# Side-chain changes in a minibinder against an Asp23/Gls24 family protein

The target was an Asp23/Gls24 family envelope stress response protein from an Erysipelotrichaceae bacterium, possibly a single domain of it.

Target sequence: MIKLSDNENGIIVLKKDVFTSIAYISALEEKGILLDKGTFKKHVTCKIQEGKVSVAIDLKIRYGQNVQKTCTNVQNRVYKSIHDMTDIKCEVVDVNVIGFNFSAQ

Starting 88-residue minibinder: SELQKFVDEFNKAKDAKEQKKVIKKYAKEAKKLFKKAKKKGDKEAMLNALILLSAVAEAGGKPPGILLTMKNGDYTINEKAFEALLNQ

The predicted pose of the binder on its target:
Amino acid sequence: MIKLSDNENGIIVLKKDVFTSIAYISALEEKGILLDKGTFKKHVTCKIQEGKVSVAIDLKIRYGQNVQKTCTNVQNRVYKSIHDMTDIKCEVVDVNVIGFNFSAQ
Amino acid sequence: SELQKFVDEFNKAKDAKEQKKVIKKYAKEAKKLFKKAKKKGDKEAMLNALILLSAVAEAGGKPPGILLTMKNGDYTINEKAFEALLNQ
């Protein structure tokens, strides 16, 4: 968990599930990828260490997409979304490609 | 492309026996292409061979694990996962 504030107004704490949910939702906006329909906890993981947030995302890339550009776009979307919604700058966002999708169907 | 050839031959196969032959043929081709690309240090060719092998593995019902990881602006191909796919 991440402590956002600890002052006269109280304590605000963010749990890992906040970061993984934001990462999952923002990664889904990249049209060149597929995330499995299973639980997102298996495909999006978060590590919080010494107040630093790191995220890893396992995904498939649609055939024909540029791998470098598509993965970079996912990274940037996740970085931006977490920062915009929590004011936390992630230390790391890693993208693991676990396959390619060849079906236009 | 070699992927297009695989898809065409796989779709033309009349039964599961012929489909297995196409899978075996292109698994061998993907291995050859990857080894050749690795010797040349040709990262694009290595990626194309990995894409072909991924398609062949999916057609054979054995999806791969992590194939590559994007870190700090560039990706790294997981060669151990590639070798594991070849042994399926």

The site on the target comprised a strand (V93 to V97), a helix face (V67, Q68, C71, T72, Q75) and loops carrying Y63, I98, F100 and F102. The binder's first strand paired with the target strand, while its first and third helices met the aromatic loop residues.

All structures and binding outcomes here were computed, and none was measured. Each round altered the parent sequence, meaning the best design up to that point, and was judged against it.

## Round 1: L47G

Binder L47, in the third helix, rested against target V67. With glycine there, predicted binding was much weaker, and the model found no reliable placement for the binder. Glycine probably both removed a hydrophobic contact and loosened the helix.

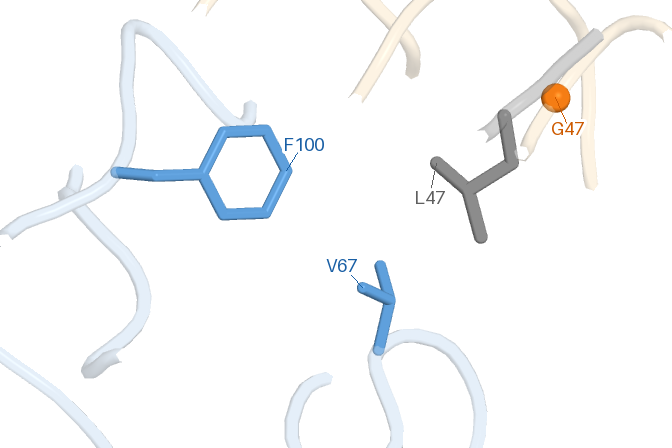
L47G near target V67 and F100, with the old side chain gray, the new residue orange and target residues blue. In every panel, a dashed line is a polar contact in that particular model; only those that persist from model to model count as bonds in the text.

## Round 2: L67K

In the binder's first strand, L67 hydrogen-bonded backbone to backbone with target V97 and lay against I98 and F100. The lysine variant was far less likely to bind, by the model, and its docking was uncertain. Burying a charge among those nonpolar side chains was probably costly.

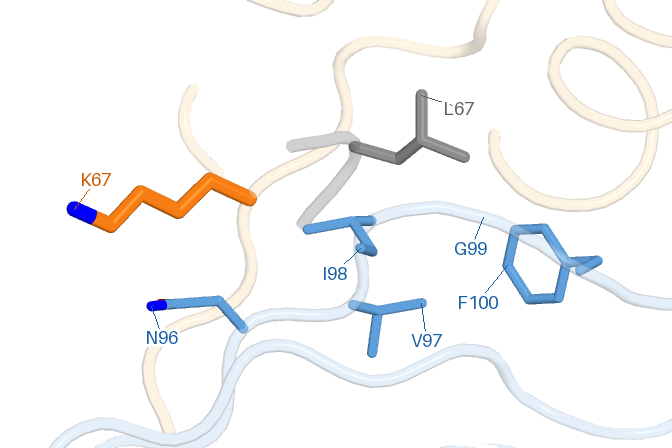
L67K beside target V97, I98 and F100.

## Round 3: L3F

L3, in the binder's first helix, touched target Y63 and F102. Phenylalanine left predicted binding about the same and was not kept. It reached the same partners, so the extra bulk apparently added little.

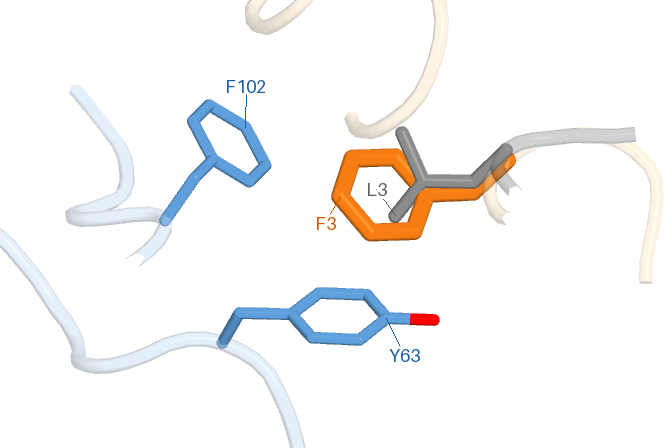
L3F with target Y63 and F102.

## Round 4: L68F

Binder strand residue L68 contacted target V67 and V97 and paired with the V97 backbone. Predicted binding was weaker with phenylalanine. No dependable complex emerged, but a rigid ring may have fitted poorly between the target's helix and strand.

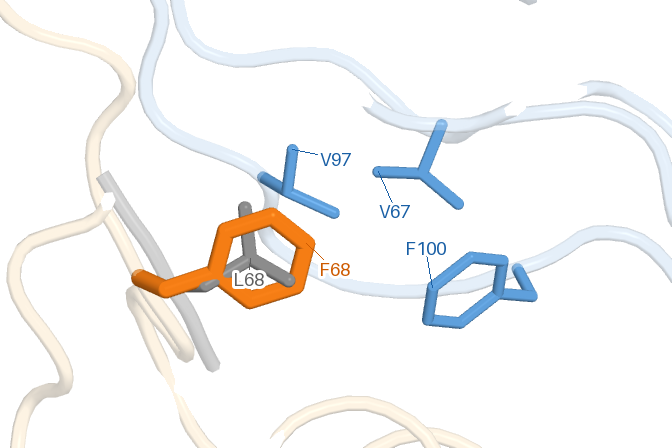
L68F near target V67, V97 and F100.

## Round 5: M70F

Further along the binder strand, M70 lay against target Q68 and C71, its backbone hydrogen-bonding to Q75 and V95. Phenylalanine was about as likely to bind, by the model, and the parent sequence stood. The ring added packing against T72, Q75 and V95 while the Q75 hydrogen bond disappeared, perhaps an even trade.

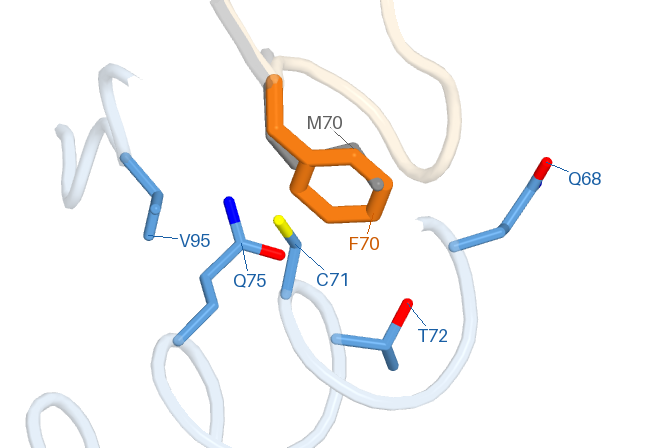
M70F among target Q68, C71, T72, Q75 and V95.

## Round 6: T69I and Y75F

Binder T69 hydrogen-bonded to target N96, and Y75, on the binder's second strand, leaned on target V67. Together the changes made predicted binding much weaker, leaving no trustworthy arrangement to inspect. Each removed a hydroxyl, and either loss could have mattered.

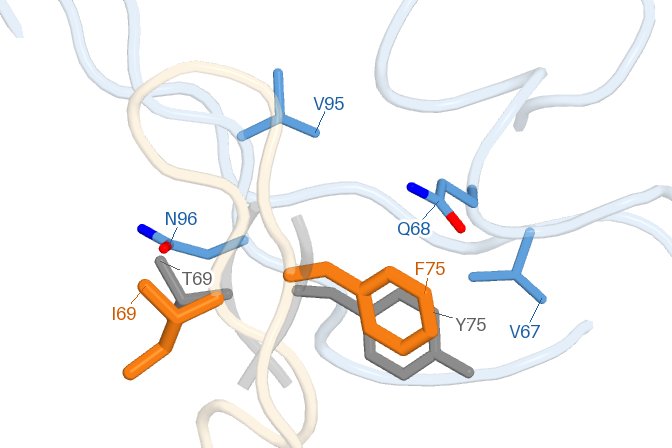
T69I and Y75F near target V67, Q68, V95 and N96.

## Round 7: Y75W

This time binder Y75, the neighbor of target V67, changed alone. By the model, tryptophan made the design far less likely to bind. The binder could not be placed with confidence, possibly because the larger ring lacked room.

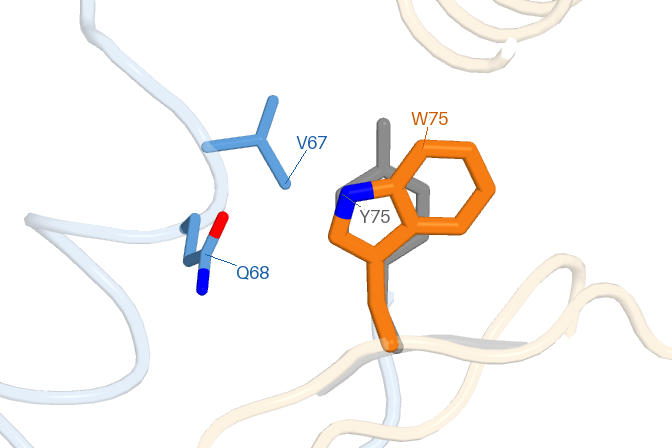
Y75W beside target V67 and Q68.

## Round 8: E58L and L67F

E58, in the binder's third helix, formed a salt bridge with target K60, while binder L67 touched I98 and F100. Predicted binding fell sharply when both changed, and the complex was poorly defined. The lost charge pair or crowding at the strand could have been responsible.

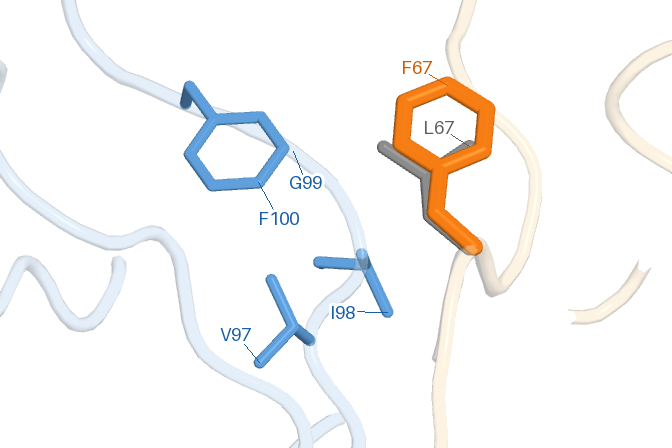
L67F with target V97, I98, G99 and F100.

## Round 9: Q4E

Q4, in the binder's first helix, had no lasting contact with the target. Glutamate gave stronger predicted binding, and Q4E entered the parent sequence. E4 had no consistent partner either, so the contacts did not explain the gain.

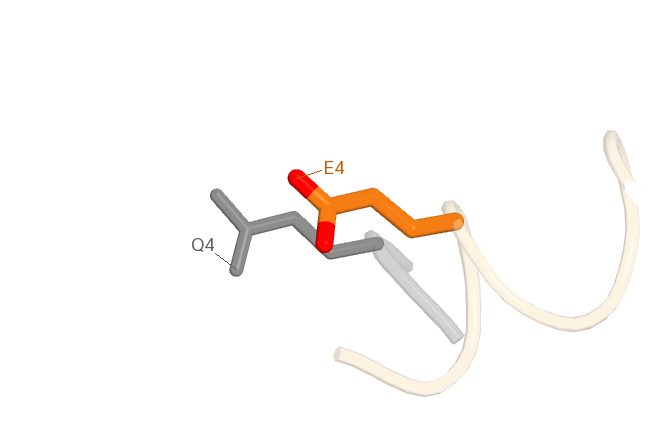
Q4E, with no target residue close enough to be drawn.

## Round 10: L3A

Binder L3, against target Y63 and F102, was now shortened to alanine. This design was more likely to bind, by the model, and was carried forward. A3 retained only F102, but binder S1 gained a hydrogen bond to Y63 and E4 settled against that ring. Since phenylalanine had been neutral, the benefit may have come from a small residue letting its neighbors approach.

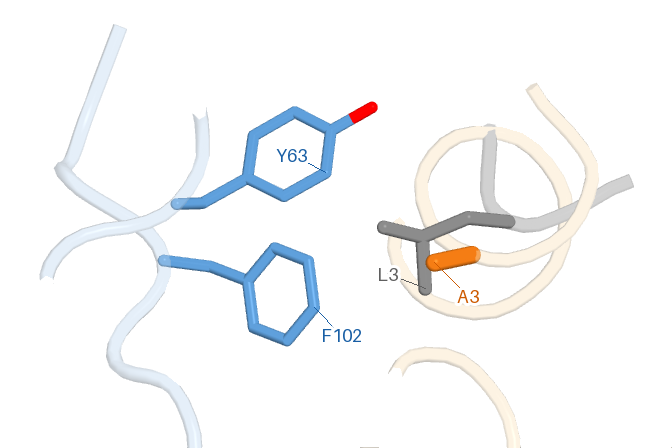
L3A with target Y63 and F102.

## Round 11: M70F

In the updated parent sequence, binder M70 touched target Q68, C71 and Q75. Phenylalanine again left predicted binding essentially unchanged and was set aside. New packing on T72 and V95 was probably offset by lost hydrogen bonds, from binder T69 to N96 and from the backbone at binder positions 70 and 71 to Q75.

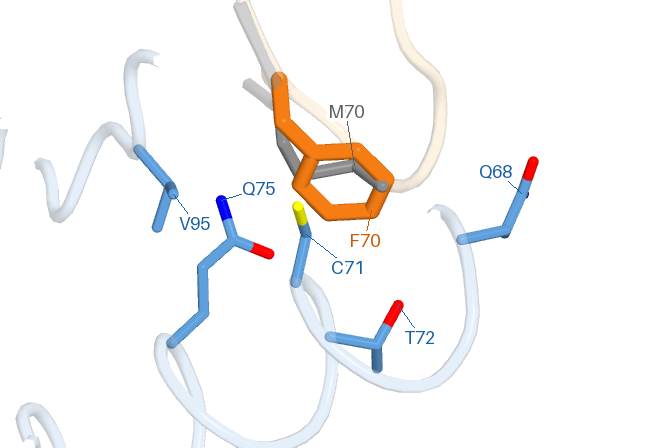
M70F near target Q68, C71, T72, Q75 and V95.

## Round 12: G73R

The backbone of binder loop residue G73 hydrogen-bonded to target Q68. Arginine made predicted binding much weaker. It kept that bond and added one to target N76, but the binder's K71 backbone lost its bond to Q75. The loop may have needed a conformation that glycine adopts more easily.

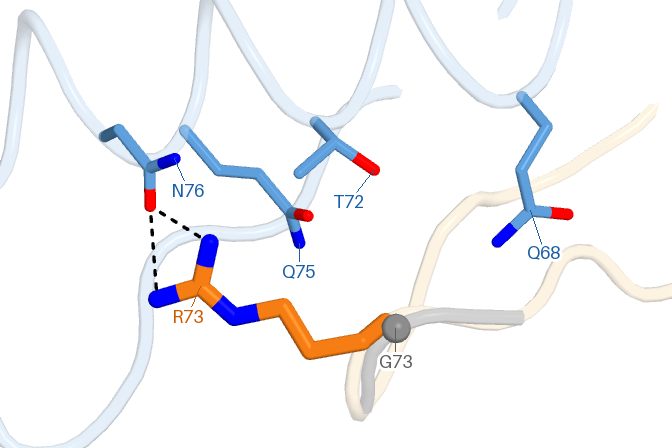
G73R with target Q68, T72, Q75 and N76.

## Round 13: L68I

Binder L68, lying against target V67 and V97, was exchanged for its isomer. The result was less likely to bind, by the model. I68 kept the same contacts, while binder M70 shifted its packing from Q75 to V95. Taken with L68F, this suggested a space suited to leucine's particular shape.

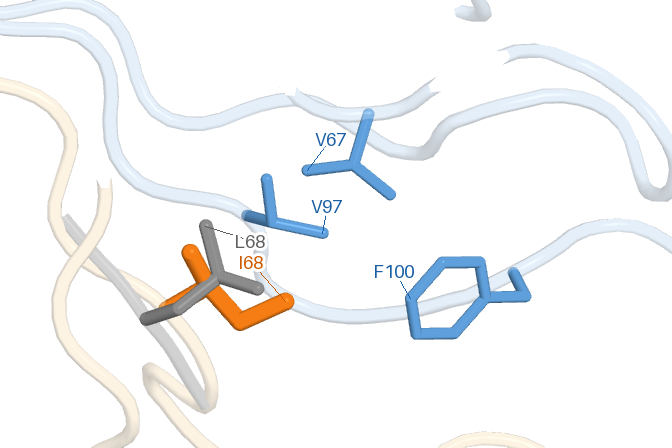
L68I beside target V67, V97 and F100.

## Round 14: E58Q and A81E

Binder E58 paired with target K60, whereas A81, in the fourth helix, had no regular target partner. Predicted binding strengthened, and both changes joined the parent sequence. Q58 traded the salt bridge for a hydrogen bond to the target's F100 backbone, and E81 made no stable contact. The new bond was a plausible cause, although neither change was tested alone.

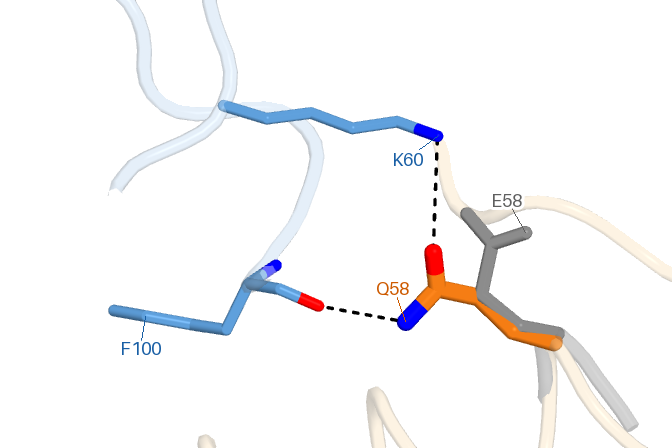
E58Q with target K60 and F100.

## Round 15: L67I and T69N

On the binder strand, L67 met target V97, I98 and F100, and T69 bonded to N96. The double variant was far less likely to bind, by the model, and yielded no convincing complex. Altered branching at either position might have disturbed the strand pairing.

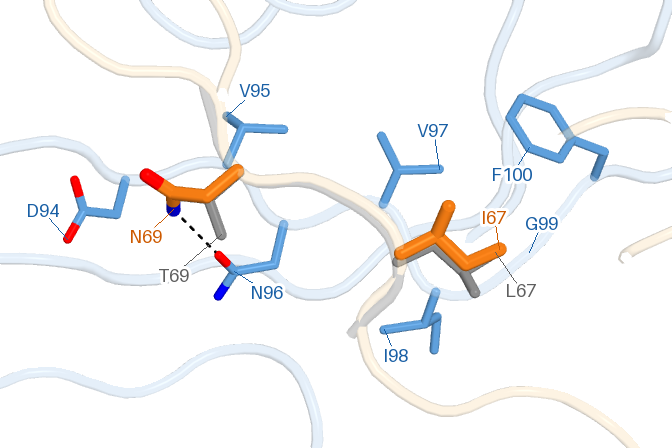
L67I and T69N along target D94 to F100.

## Round 16: V7M and S54T

V7, in the binder's first helix, touched target F102, while S54, in the third, only grazed G99 and F100. The pair of changes produced stronger predicted binding and was kept. M7 stayed on F102, T54 packed against F100, and binder A3 moved from F102 to Y63. Fuller packing around the aromatic rings probably helped, though the contributions could not be separated.

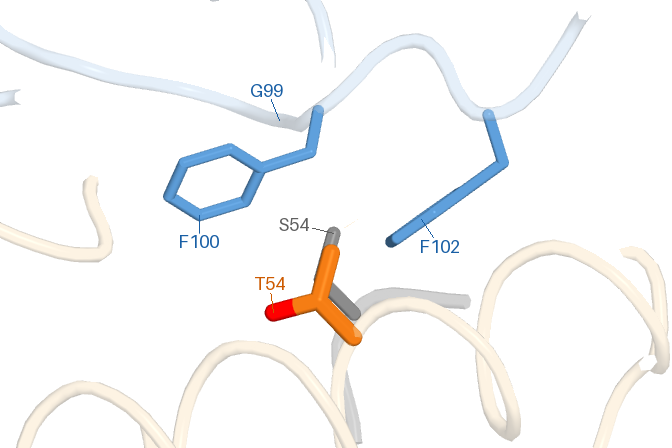
S54T near target G99, F100 and F102.

## Round 17: Q58A

Binder Q58 held the hydrogen bond to the target's F100 backbone. With alanine, predicted binding was much weaker. A58 made no lasting contact and binder A3 left Y63, although T54 gained F102. The glutamine amide seemed to have been anchoring the helix to the target loop.

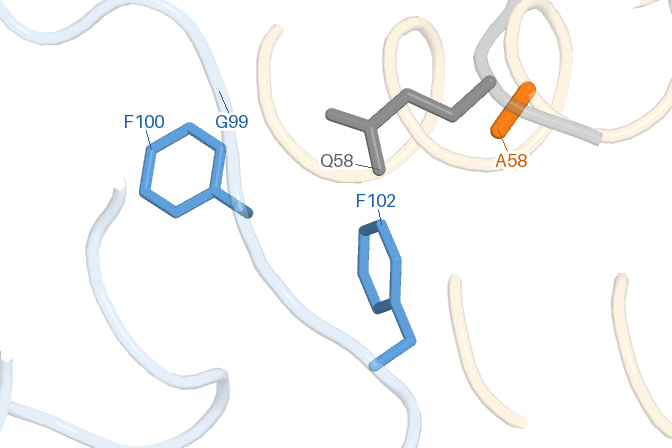
Q58A with target G99, F100 and F102.

## Round 18: K71F

Binder loop residue K71 lay against target D94 and formed a salt bridge with it. The model made the phenylalanine variant far less likely to bind. The ring only brushed Q75 and D94, so the lost charge pair probably went uncompensated.

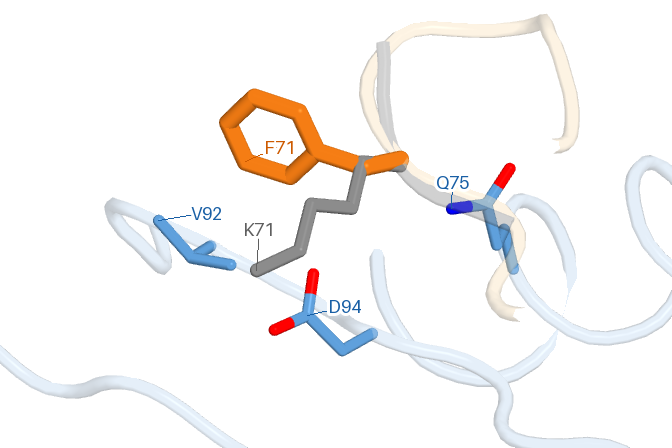
K71F near target Q75, V92 and D94.

## Round 19: L68I and M70P

Binder L68 and M70 paired with the backbones of target V97 and V95 and reached the target helix. Predicted binding dropped steeply with both changed, and no reliable binding geometry remained. Isoleucine had already been unfavorable alone, and proline, lacking a backbone NH, probably disrupted the pairing as well.

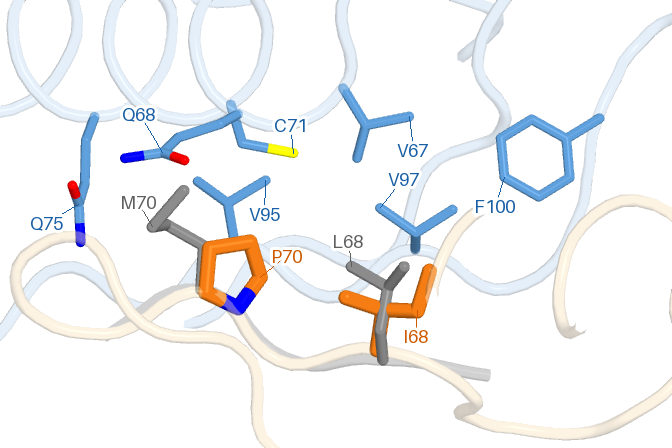
L68I and M70P with target V67, C71, Q75, V95 and V97.

## The final design

The best design came from round 16 and carried L3A, Q4E, V7M, S54T, E58Q and A81E. Its predicted binding was much stronger than that of the starting design, and its interface was modelled with confidence.

Final sequence: SEAEKFMDEFNKAKDAKEQKKVIKKYAKEAKKLFKKAKKKGDKEAMLNALILLTAVAQAGGKPPGILLTMKNGDYTINEKEFEALLNQ

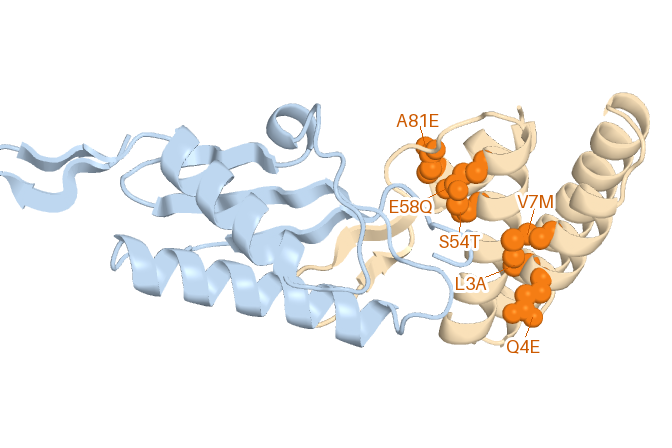
The final complex, with the target pale blue, the binder pale orange and the changed side chains as orange spheres.

## What this target wants from a binder

The predictions favored a binder strand paired with target V95 and V97, with leucines at binder positions 67 and 68 covering the neighboring nonpolar surface. Position 70 accepted methionine or phenylalanine. Around these, they favored keeping binder L47 against target V67, K71 opposite D94 and glycine at 73. Binder T69 bonded to N96, though it was never changed alone.

The predicted gains all came from changes in the binder's helices. Target Y63, F100 and F102 were best served by a small residue at binder position 3, with M7 and T54 packing alongside I51 and A55, and glutamine at 58 reaching the F100 backbone. Glutamate at 4 also helped, for reasons that remained unclear.

The predictions argued against glycine at binder position 47, lysine at 67, phenylalanine or isoleucine at 68, arginine at 73 and tryptophan at 75. They also disfavored nonpolar replacements for Q58 or K71, and probably proline within the paired strand.